Minibinder design against a LytR/AlgR family response regulator

The target was a LytR/AlgR family response regulator transcription factor from Flavihumibacter fluvii.

Target sequence: MLQEHIFFNAEKHLARIRIADIMFVESKHRHVHIFCTDNVWDLRMSLDQLQTKLPSSMFVRIHRSYLVALQHITFYMDSVVHLGDFELPVQHGKVNEFKDAIDIINRERRNRSKLLSKYKKL

Starting binder sequence: PEEERDLIEKFEKEARKAAGKLSPESAEEFLARFHARFAEWRRNHLHLTKNHFRFFFRLAKKEFEKEQ

Folding the sequences together gives this model.
């Protein structure tokens, strides 16, 4: 069963966030700010803690300060992830993990090249 | 501090430019929406980054365009 929401205490009430609405999370000074499509939330917790509560198939850690929802990425260039008008840096040590998480159409071309090499050209 | 002021000025300039493209007489209305969202956040939260300013700018723009 896929998880669709997360819940947290926001001051005087229990808040519910749709996981699909989360674009990215930013960490600063022992707080995480969860940027959703129509709202931003402020929680006192670590990014590591929040990451464990989100589906690992839907989010990728690109920076010590940034966790990004794969479905909201618009493009990637020069070690920068774009989510519409948002620009988030990818740490050097996280580039390979990020590329593995977004491996898509070009994966078929590389796999096809390997397969052709295996059968030897005529 | 001074870094926050620089960010505010940067996004105010960007907001006036964007509002001018939509409707020149609407620049002040757009800025008022942007400032209201920024002020609301600041009353209850200590930390702002350039991503917060970008987010509030984006929300104000979406709402303003819907009303046009």
């Amino acid at each position: 069963m896929l998880q669709e929401h997360i819940f947290f205490n926001a001051e005087k009430h229990l808040a519910r966030i749709r996981i699909a609405d989360i674009m990215f999370v930013e960490s600063k000074h022992r707080h995480v700010h969860i940027f959703c499509t129509d709202n931003v939330w402020d929680l006192r917790m670590s990014l590591d803690q929040l990451q464990t509560k989100l589906p690992s198939s839907m989010f990728v850690r690109i920076h010590r300060s940034y966790l990004v929802a794969l479905q909201h990425i618009t493009f990637y260039m020069d070690s920068v992830v774009h989510l519409g008008d948002f620009e988030l840096p990818v740490q050097h040590g996280k580039v390979n993990e990020f590329k593995d998480a977004i491996d898509i159409i070009n994966r078929e071309r590389r796999n096809r090249s390997k397969l052709l090499s295996k059968y030897k050209k005529l | 501090p001074e870094e926050e002021r620089d960010l505010i000025e940067k996004f105010e300039k960007e907001a006036r430019k964007a509002a001018g493209k939509l409707s020149p007489e609407s620049a002040e209305e757009f800025l008022a929406r942007f400032h209201a969202r920024f002020a609301e956040w600041r009353r209850n939260h200590l930390h702002l980054t350039k991503n917060h300013f970008r987010f509030f700018f984006r929300l104000a723009k979406k709402e303003f365009e819907k009303e046009q």

All structures and all effects on binding described here were computed, not measured.

The first step combined N51E and R58N in the binder and was predicted to diminish binding sharply. In the starting design, Asn51 on the third helix had hydrogen bonded to the target's Glu26 and rested against Phe24 and Phe35, while Arg58 lay against the target's Met23 and Phe86. The variant could not be placed on the target with confidence. A glutamate beside Glu26 would bring like charges together, a plausible cause, though the two changes were not separated here. The starting design remained the parent sequence.

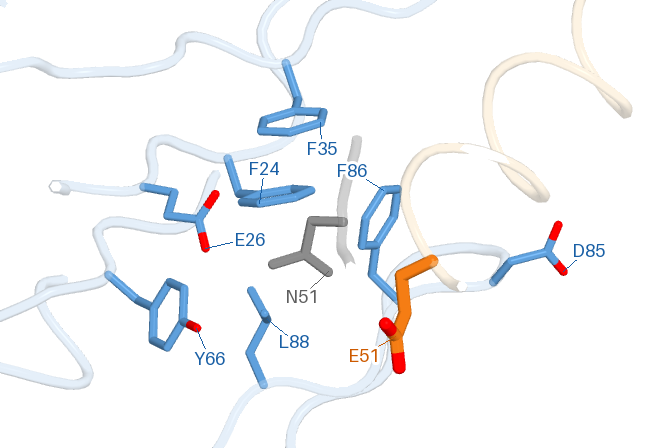
N51E, with the old side chain in gray, the new one in orange and target residues, including Phe24, Glu26 and Phe35, in blue. Throughout, dashed lines are the polar contacts of just the one model drawn; the discussion ignores those that don't recur across predictions.

The next step tried N51Y alone, which was expected to reduce affinity greatly. Again no reliable bound structure emerged. Tyrosine is uncharged but much bulkier than asparagine, so the site probably needed a small side chain able to donate a hydrogen bond to the target's Glu26. The change was dropped.

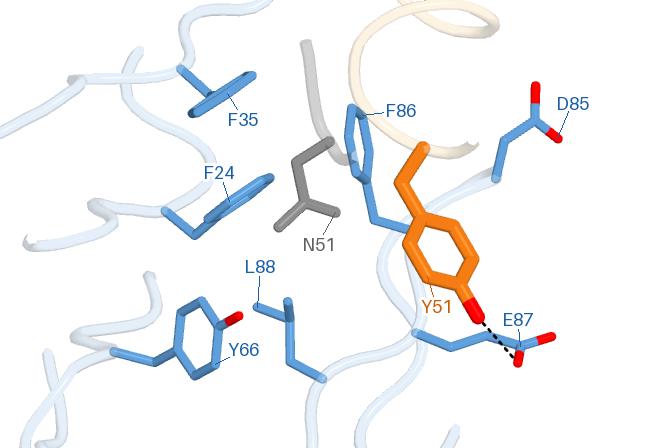
N51Y near the target's Phe24, Phe35, Tyr66 and Phe86.

With R54L and F55L together on the third helix, predicted affinity was about unchanged. Leu54 kept the arginine's contact with the target's Phe86 but lost Asp85. Leu55 still touched the target's Phe35, Asn39, Val40 and Phe86, though it no longer reached Met23 or Asp38 as the phenylalanine had. Elsewhere, the binder's His52 gained contact with Val40, and its Arg58 left Met23. Leucine apparently covered enough of this largely hydrophobic patch, but neither change was kept.

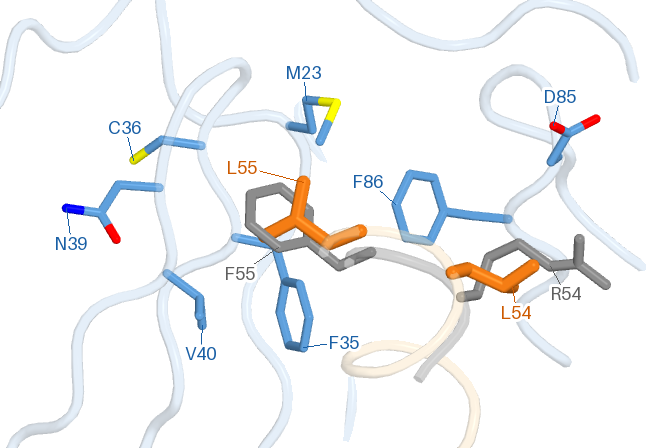
R54L and F55L beside the target's Met23, Phe35, Val40, Asp85 and Phe86.

W41M, on the binder's second helix, was predicted to enhance affinity. The tryptophan had lain against the target's His33, Val40 and Asp42, whereas the methionine made no lasting contact with the target. The binder's His45 exchanged its hydrogen bond and packing with Asp42 for contact with Val40, and its His52 lost a hydrogen bond to His33. These mostly lost contacts did not explain the gain, although removing a bulky ring may have let the neighboring loop settle better. This variant became the parent sequence.

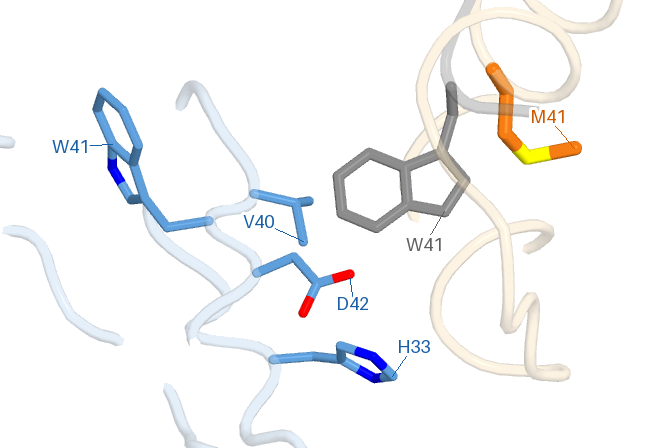
The binder's W41M with the target's His33, Val40, Trp41 and Asp42.

The following step paired H47D with R54Q, and the variant was predicted to bind more weakly. Position 47, in the loop before the third helix, moved from the target's His29 to Lys28, which should be an agreeable neighbor for a negative charge. Gln54 touched the target's Asp85 and Phe86 as the arginine had, but without a positive charge to complement Asp85. The loss could not be assigned to either change, and both were set aside.

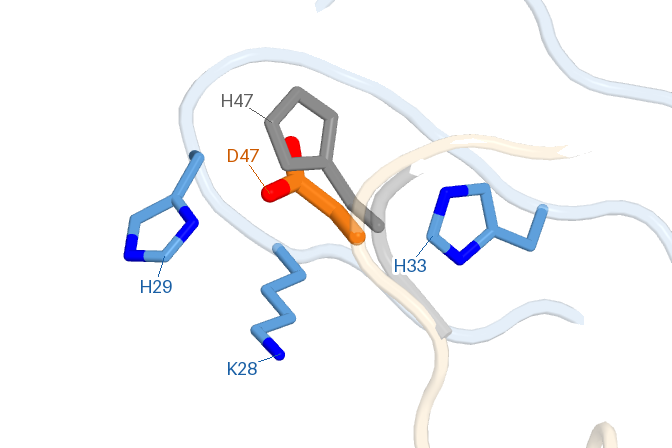
H47D near the target's Lys28, His29 and His33.

R54L by itself had no clear effect on predicted binding. Like the arginine, the leucine lay against the target's Asp85 and Phe86. The binder's Phe56 gained contact with Val40, while its Arg58 lost a hydrogen bond that the parent sequence made to the backbone of the target's Thr37. A positive charge at position 54 thus seemed dispensable, provided that a suitable nonpolar side chain covered Phe86. Arg54 was retained.

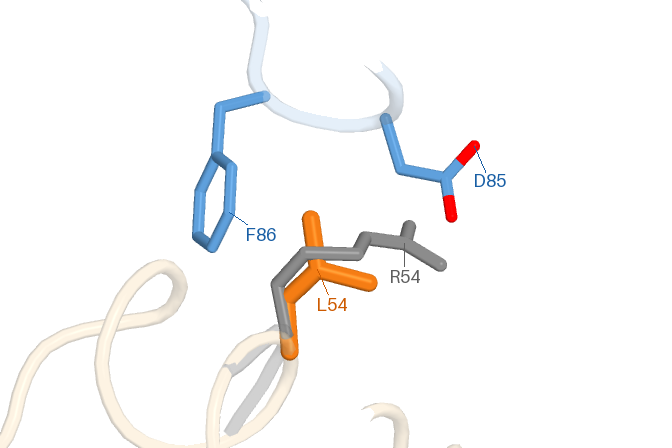
R54L beside the target's Asp85 and Phe86.

N51F was predicted to make binding far weaker. In the parent sequence, Asn51 sat among the target's Phe24, Phe35 and Phe86 and hydrogen bonded to Glu26, but with phenylalanine there the binder found no dependable position. Aromatic neighbors might seem to invite another ring, yet glutamate, tyrosine and phenylalanine are all larger than asparagine, and all lack its amide. The likely requirement was a close fit combined with a partner for Glu26. Asn51 stayed.

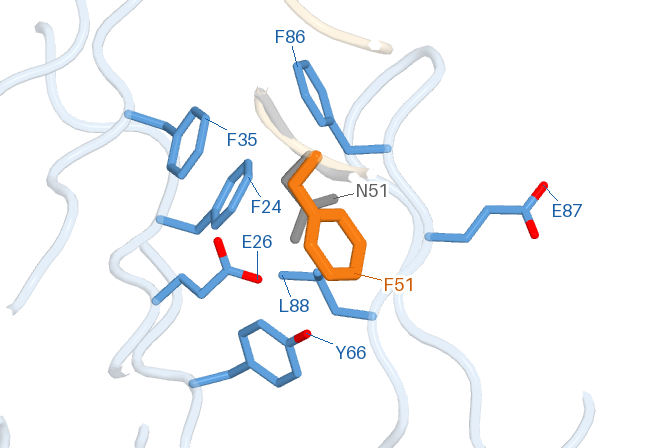
N51F laid onto the parent sequence's bound structure, near the target's Phe24, Glu26, Phe35 and Phe86.

The change R54H was expected to reduce affinity. Histidine kept the contact with the target's Phe86 but lost Asp85. In the binder's loop, Thr49 lost contact with the target's Lys28, and the Leu46 backbone gained a hydrogen bond to Asp42. Losing Asp85 was an incomplete explanation, since the R54L and F55L variant had lost it too at no predicted cost. A rigid, polar ring may have covered Phe86 less well than the aliphatic carbons of arginine or leucine. The change was not kept.

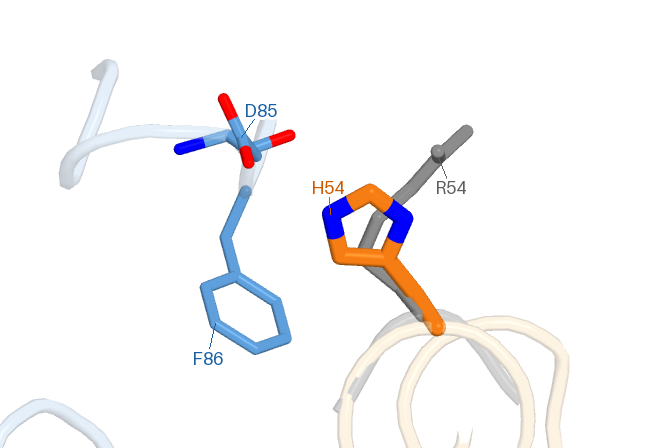
R54H with the target's Asp85 and Phe86.

H47D was then combined with E67D, and this variant was predicted to bind more tightly. Where the histidine had touched only the target's His29, Asp47 lay against both His29 and Lys28. Position 67, near the end of the third helix, had no persistent target contact before or after. An acid next to Lys28 was the more obvious source of the gain, but H47D was never tested alone, so an indirect contribution from E67D could not be excluded. Both changes joined W41M in the parent sequence.

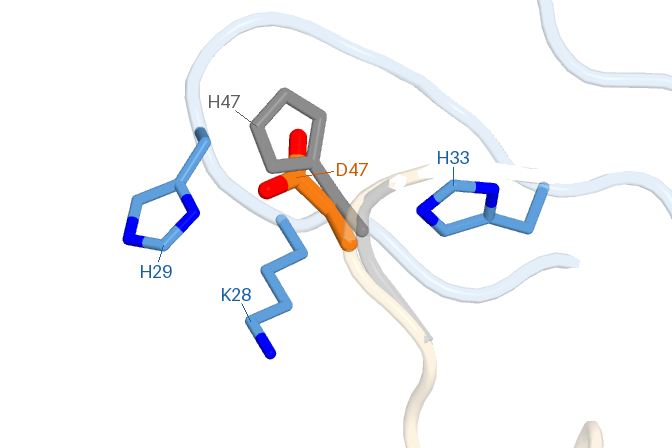
H47D with the target's Lys28, His29 and His33.

Together, R58N and L59Q were predicted to diminish binding. Arg58 had hydrogen bonded to the backbone of the target's Thr37 and lain against Phe86, while the shorter asparagine only grazed Asp85. Leu59 had no stable target contact in this parent sequence, and Gln59 formed a hydrogen bond to the backbone of the target's Asp38. That new bond was evidently not enough to make the pair favorable, and neither change was carried forward.

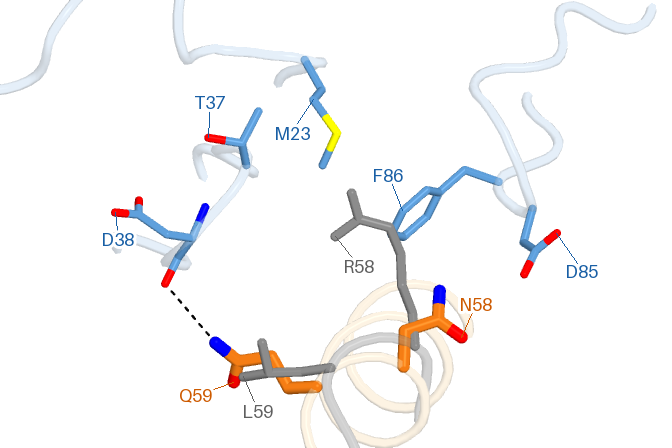
R58N and L59Q near the target's Thr37, Asp38, Asp85 and Phe86.

The combination of F30H and T49S was expected to reduce affinity by a wide margin. In the binder's loop, Ser49 preserved the threonine's hydrogen bond to the target's Glu26 but lost its packing against Glu26 and Lys28, while Asp47 gained a salt bridge to Lys28. Position 30, on the second helix, did not engage the target with either side chain. A polar histidine there may have disturbed the binder's own packing, though this step could not divide the loss between the changes. Both were discarded.

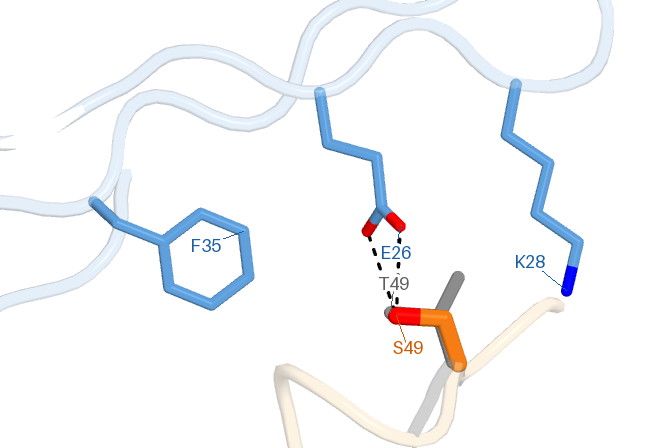
T49S beside the target's Glu26, Lys28 and Phe35.

H35Y, also on the binder's second helix, was predicted to diminish binding severely. Neither histidine nor tyrosine made steady contact with the target, so the contacts offered no explanation. The larger ring might have altered how the binder's helices fitted together. The binder kept His35.

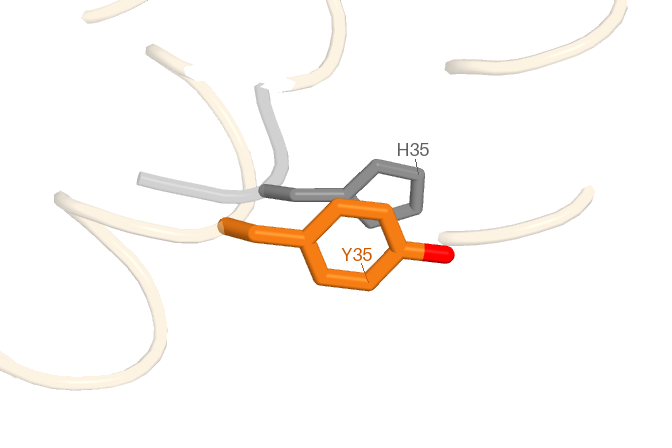
H35Y in the binder, with no target residue close enough to be drawn.

R58N on its own left predicted affinity essentially level. The hydrogen bond to the backbone of the target's Thr37 disappeared, and the asparagine only brushed Asp85 and Phe86, so the arginine's contacts appeared to matter little. This pointed to L59Q, alone or in combination, as the source of the loss seen with that pair, and it suggested that Asn51 had been the sensitive position in the first step. The parent sequence was unchanged.

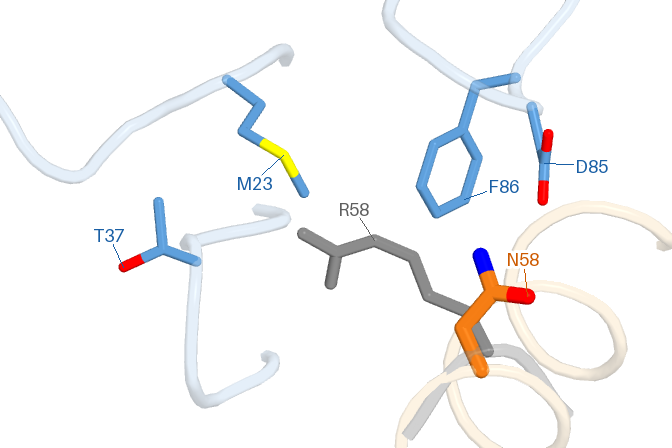
R58N near the target's Met23, Thr37, Asp85 and Phe86.

With L48V and F56L, the binder was predicted to bind much more weakly. The backbone of Leu48, in the loop, had hydrogen bonded to the target's Lys28, whereas Val48 hardly reached that residue. On the third helix, Leu56 lost the phenylalanine's faint contact with the target's Val40, and neighboring Phe55 came away from Met23. A beta-branched valine may have reshaped the loop, or the smaller Leu56 may have supported the binding face less well. Neither change was adopted.

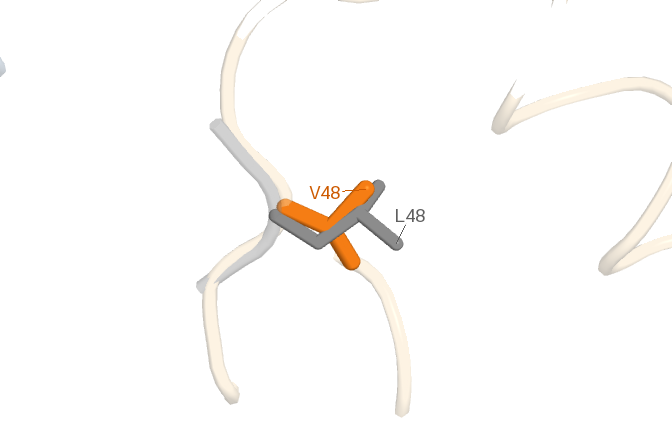
L48V in the binder, with no target residue near enough to be shown.

T49S alone was expected to reduce affinity. Serine again kept the hydrogen bond to the target's Glu26 and gave up the packing on Glu26 and Lys28. The variant lost ground even though the binder's Asp47 gained a salt bridge to Lys28 and its His52 a hydrogen bond to His33. Threonine's methyl group probably supplied useful packing or steadied the loop. The drop was smaller than with F30H included, implying that F30H had added harm of its own. Thr49 was kept.

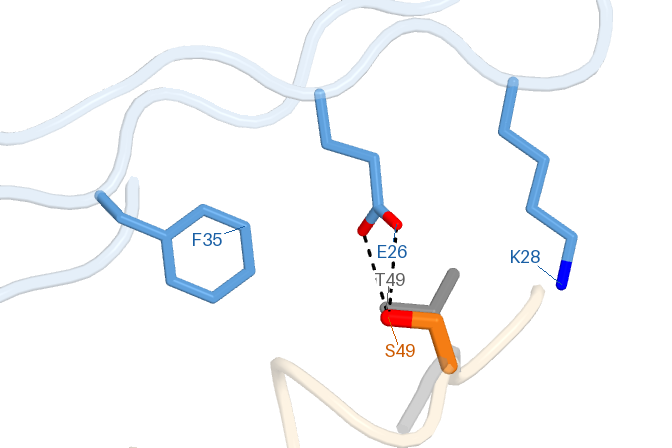
T49S with the target's Glu26, Lys28 and Phe35.

Pairing D47N with F55Y was predicted to diminish binding greatly. The neutral Asn47 kept contact with the target's His29 but lost Lys28. Tyr55 retained much of the phenylalanine's packing and hydrogen bonded to the backbone of the target's Cys36 and Asn39, but it lost Thr37 and Asp38, and the binder's Arg58 lost its bond to Thr37. Removing the charge beside Lys28 or forcing a hydroxyl into a snug site could each have been costly, and the two were not separated. The parent sequence stayed as it was.

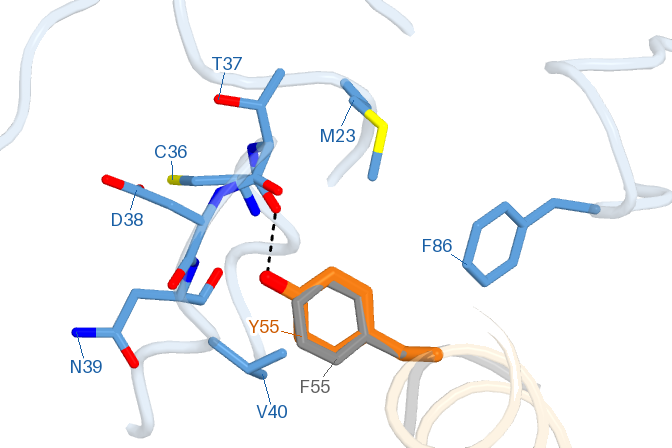
F55Y among the target's Met23, Cys36, Thr37, Asp38, Asn39, Val40 and Phe86.

L46A together with F56L was expected to reduce affinity markedly. Leu46, in the loop, had only skimmed the target's His33 and Asp42, while Ala46 made a backbone hydrogen bond to Asp42. Leu56 again lost the light contact with Val40, and the binder's His52 gained a hydrogen bond to His33. These contacts did not account for so large a drop, which may have come from poorer packing within the binder. F56L was common to this variant and the L48V one, making it a suspect, though it was never isolated. Both changes were dropped.

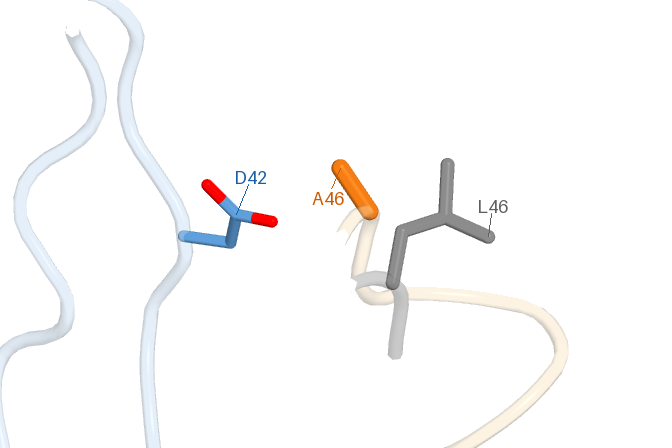
L46A near the target's Asp42.

The best design overall carried W41M, H47D and E67D. It had a confidently modelled interface and was predicted to bind far more tightly than the starting design.

Final binder sequence: PEEERDLIEKFEKEARKAAGKLSPESAEEFLARFHARFAEMRRNHLDLTKNHFRFFFRLAKKEFEKDQ

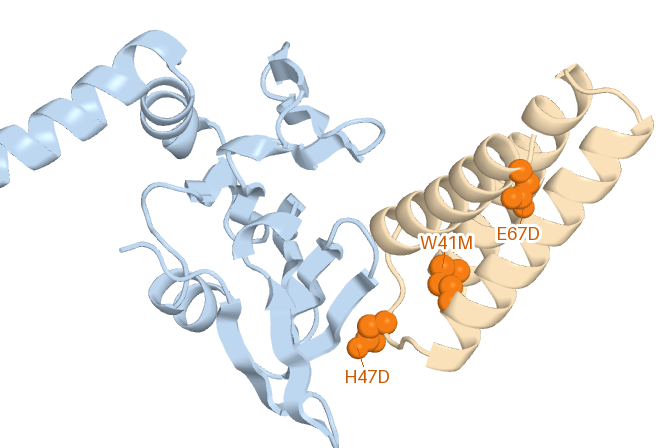
The whole final complex, with the target in pale blue, the binder in pale orange and the side chains that differed from the start as orange spheres.

The predictions favored a binder that met the target's strands with its third helix and the preceding loop. Asn51 was the clearest requirement, a small amide bonded to the target's Glu26 amid Phe24 and Phe35. Thr49 was preferred to serine for both bonding to Glu26 and packing there and on Lys28. Position 55 appeared to need a hydrophobic side chain for the patch around the target's Met23, Phe35, Val40 and Phe86, with leucine tolerated alongside R54L. Aspartate at 47, beside the target's Lys28 and His29, was favored in company with E67D, and methionine was preferred to tryptophan at 41. The binder's His45, on Val40 and Asp42, and His52, on His33 and Phe35, also contributed contacts but were never varied. Position 54 accepted arginine or leucine, and position 58 arginine or asparagine.

The predictions argued against aromatic and probably acidic residues at 51, serine at 49, histidine at 54 and tyrosine at 35. Less certainly, since these changes came in pairs, they disfavored polar replacements for the binder's Phe30, Phe55 and Leu59, loss of the charge at 47, and smaller side chains at 46, 48 and 56. Extra hydrogen bonds were a poor guide to predicted affinity, and residues with little or no target contact could not be assumed free to change.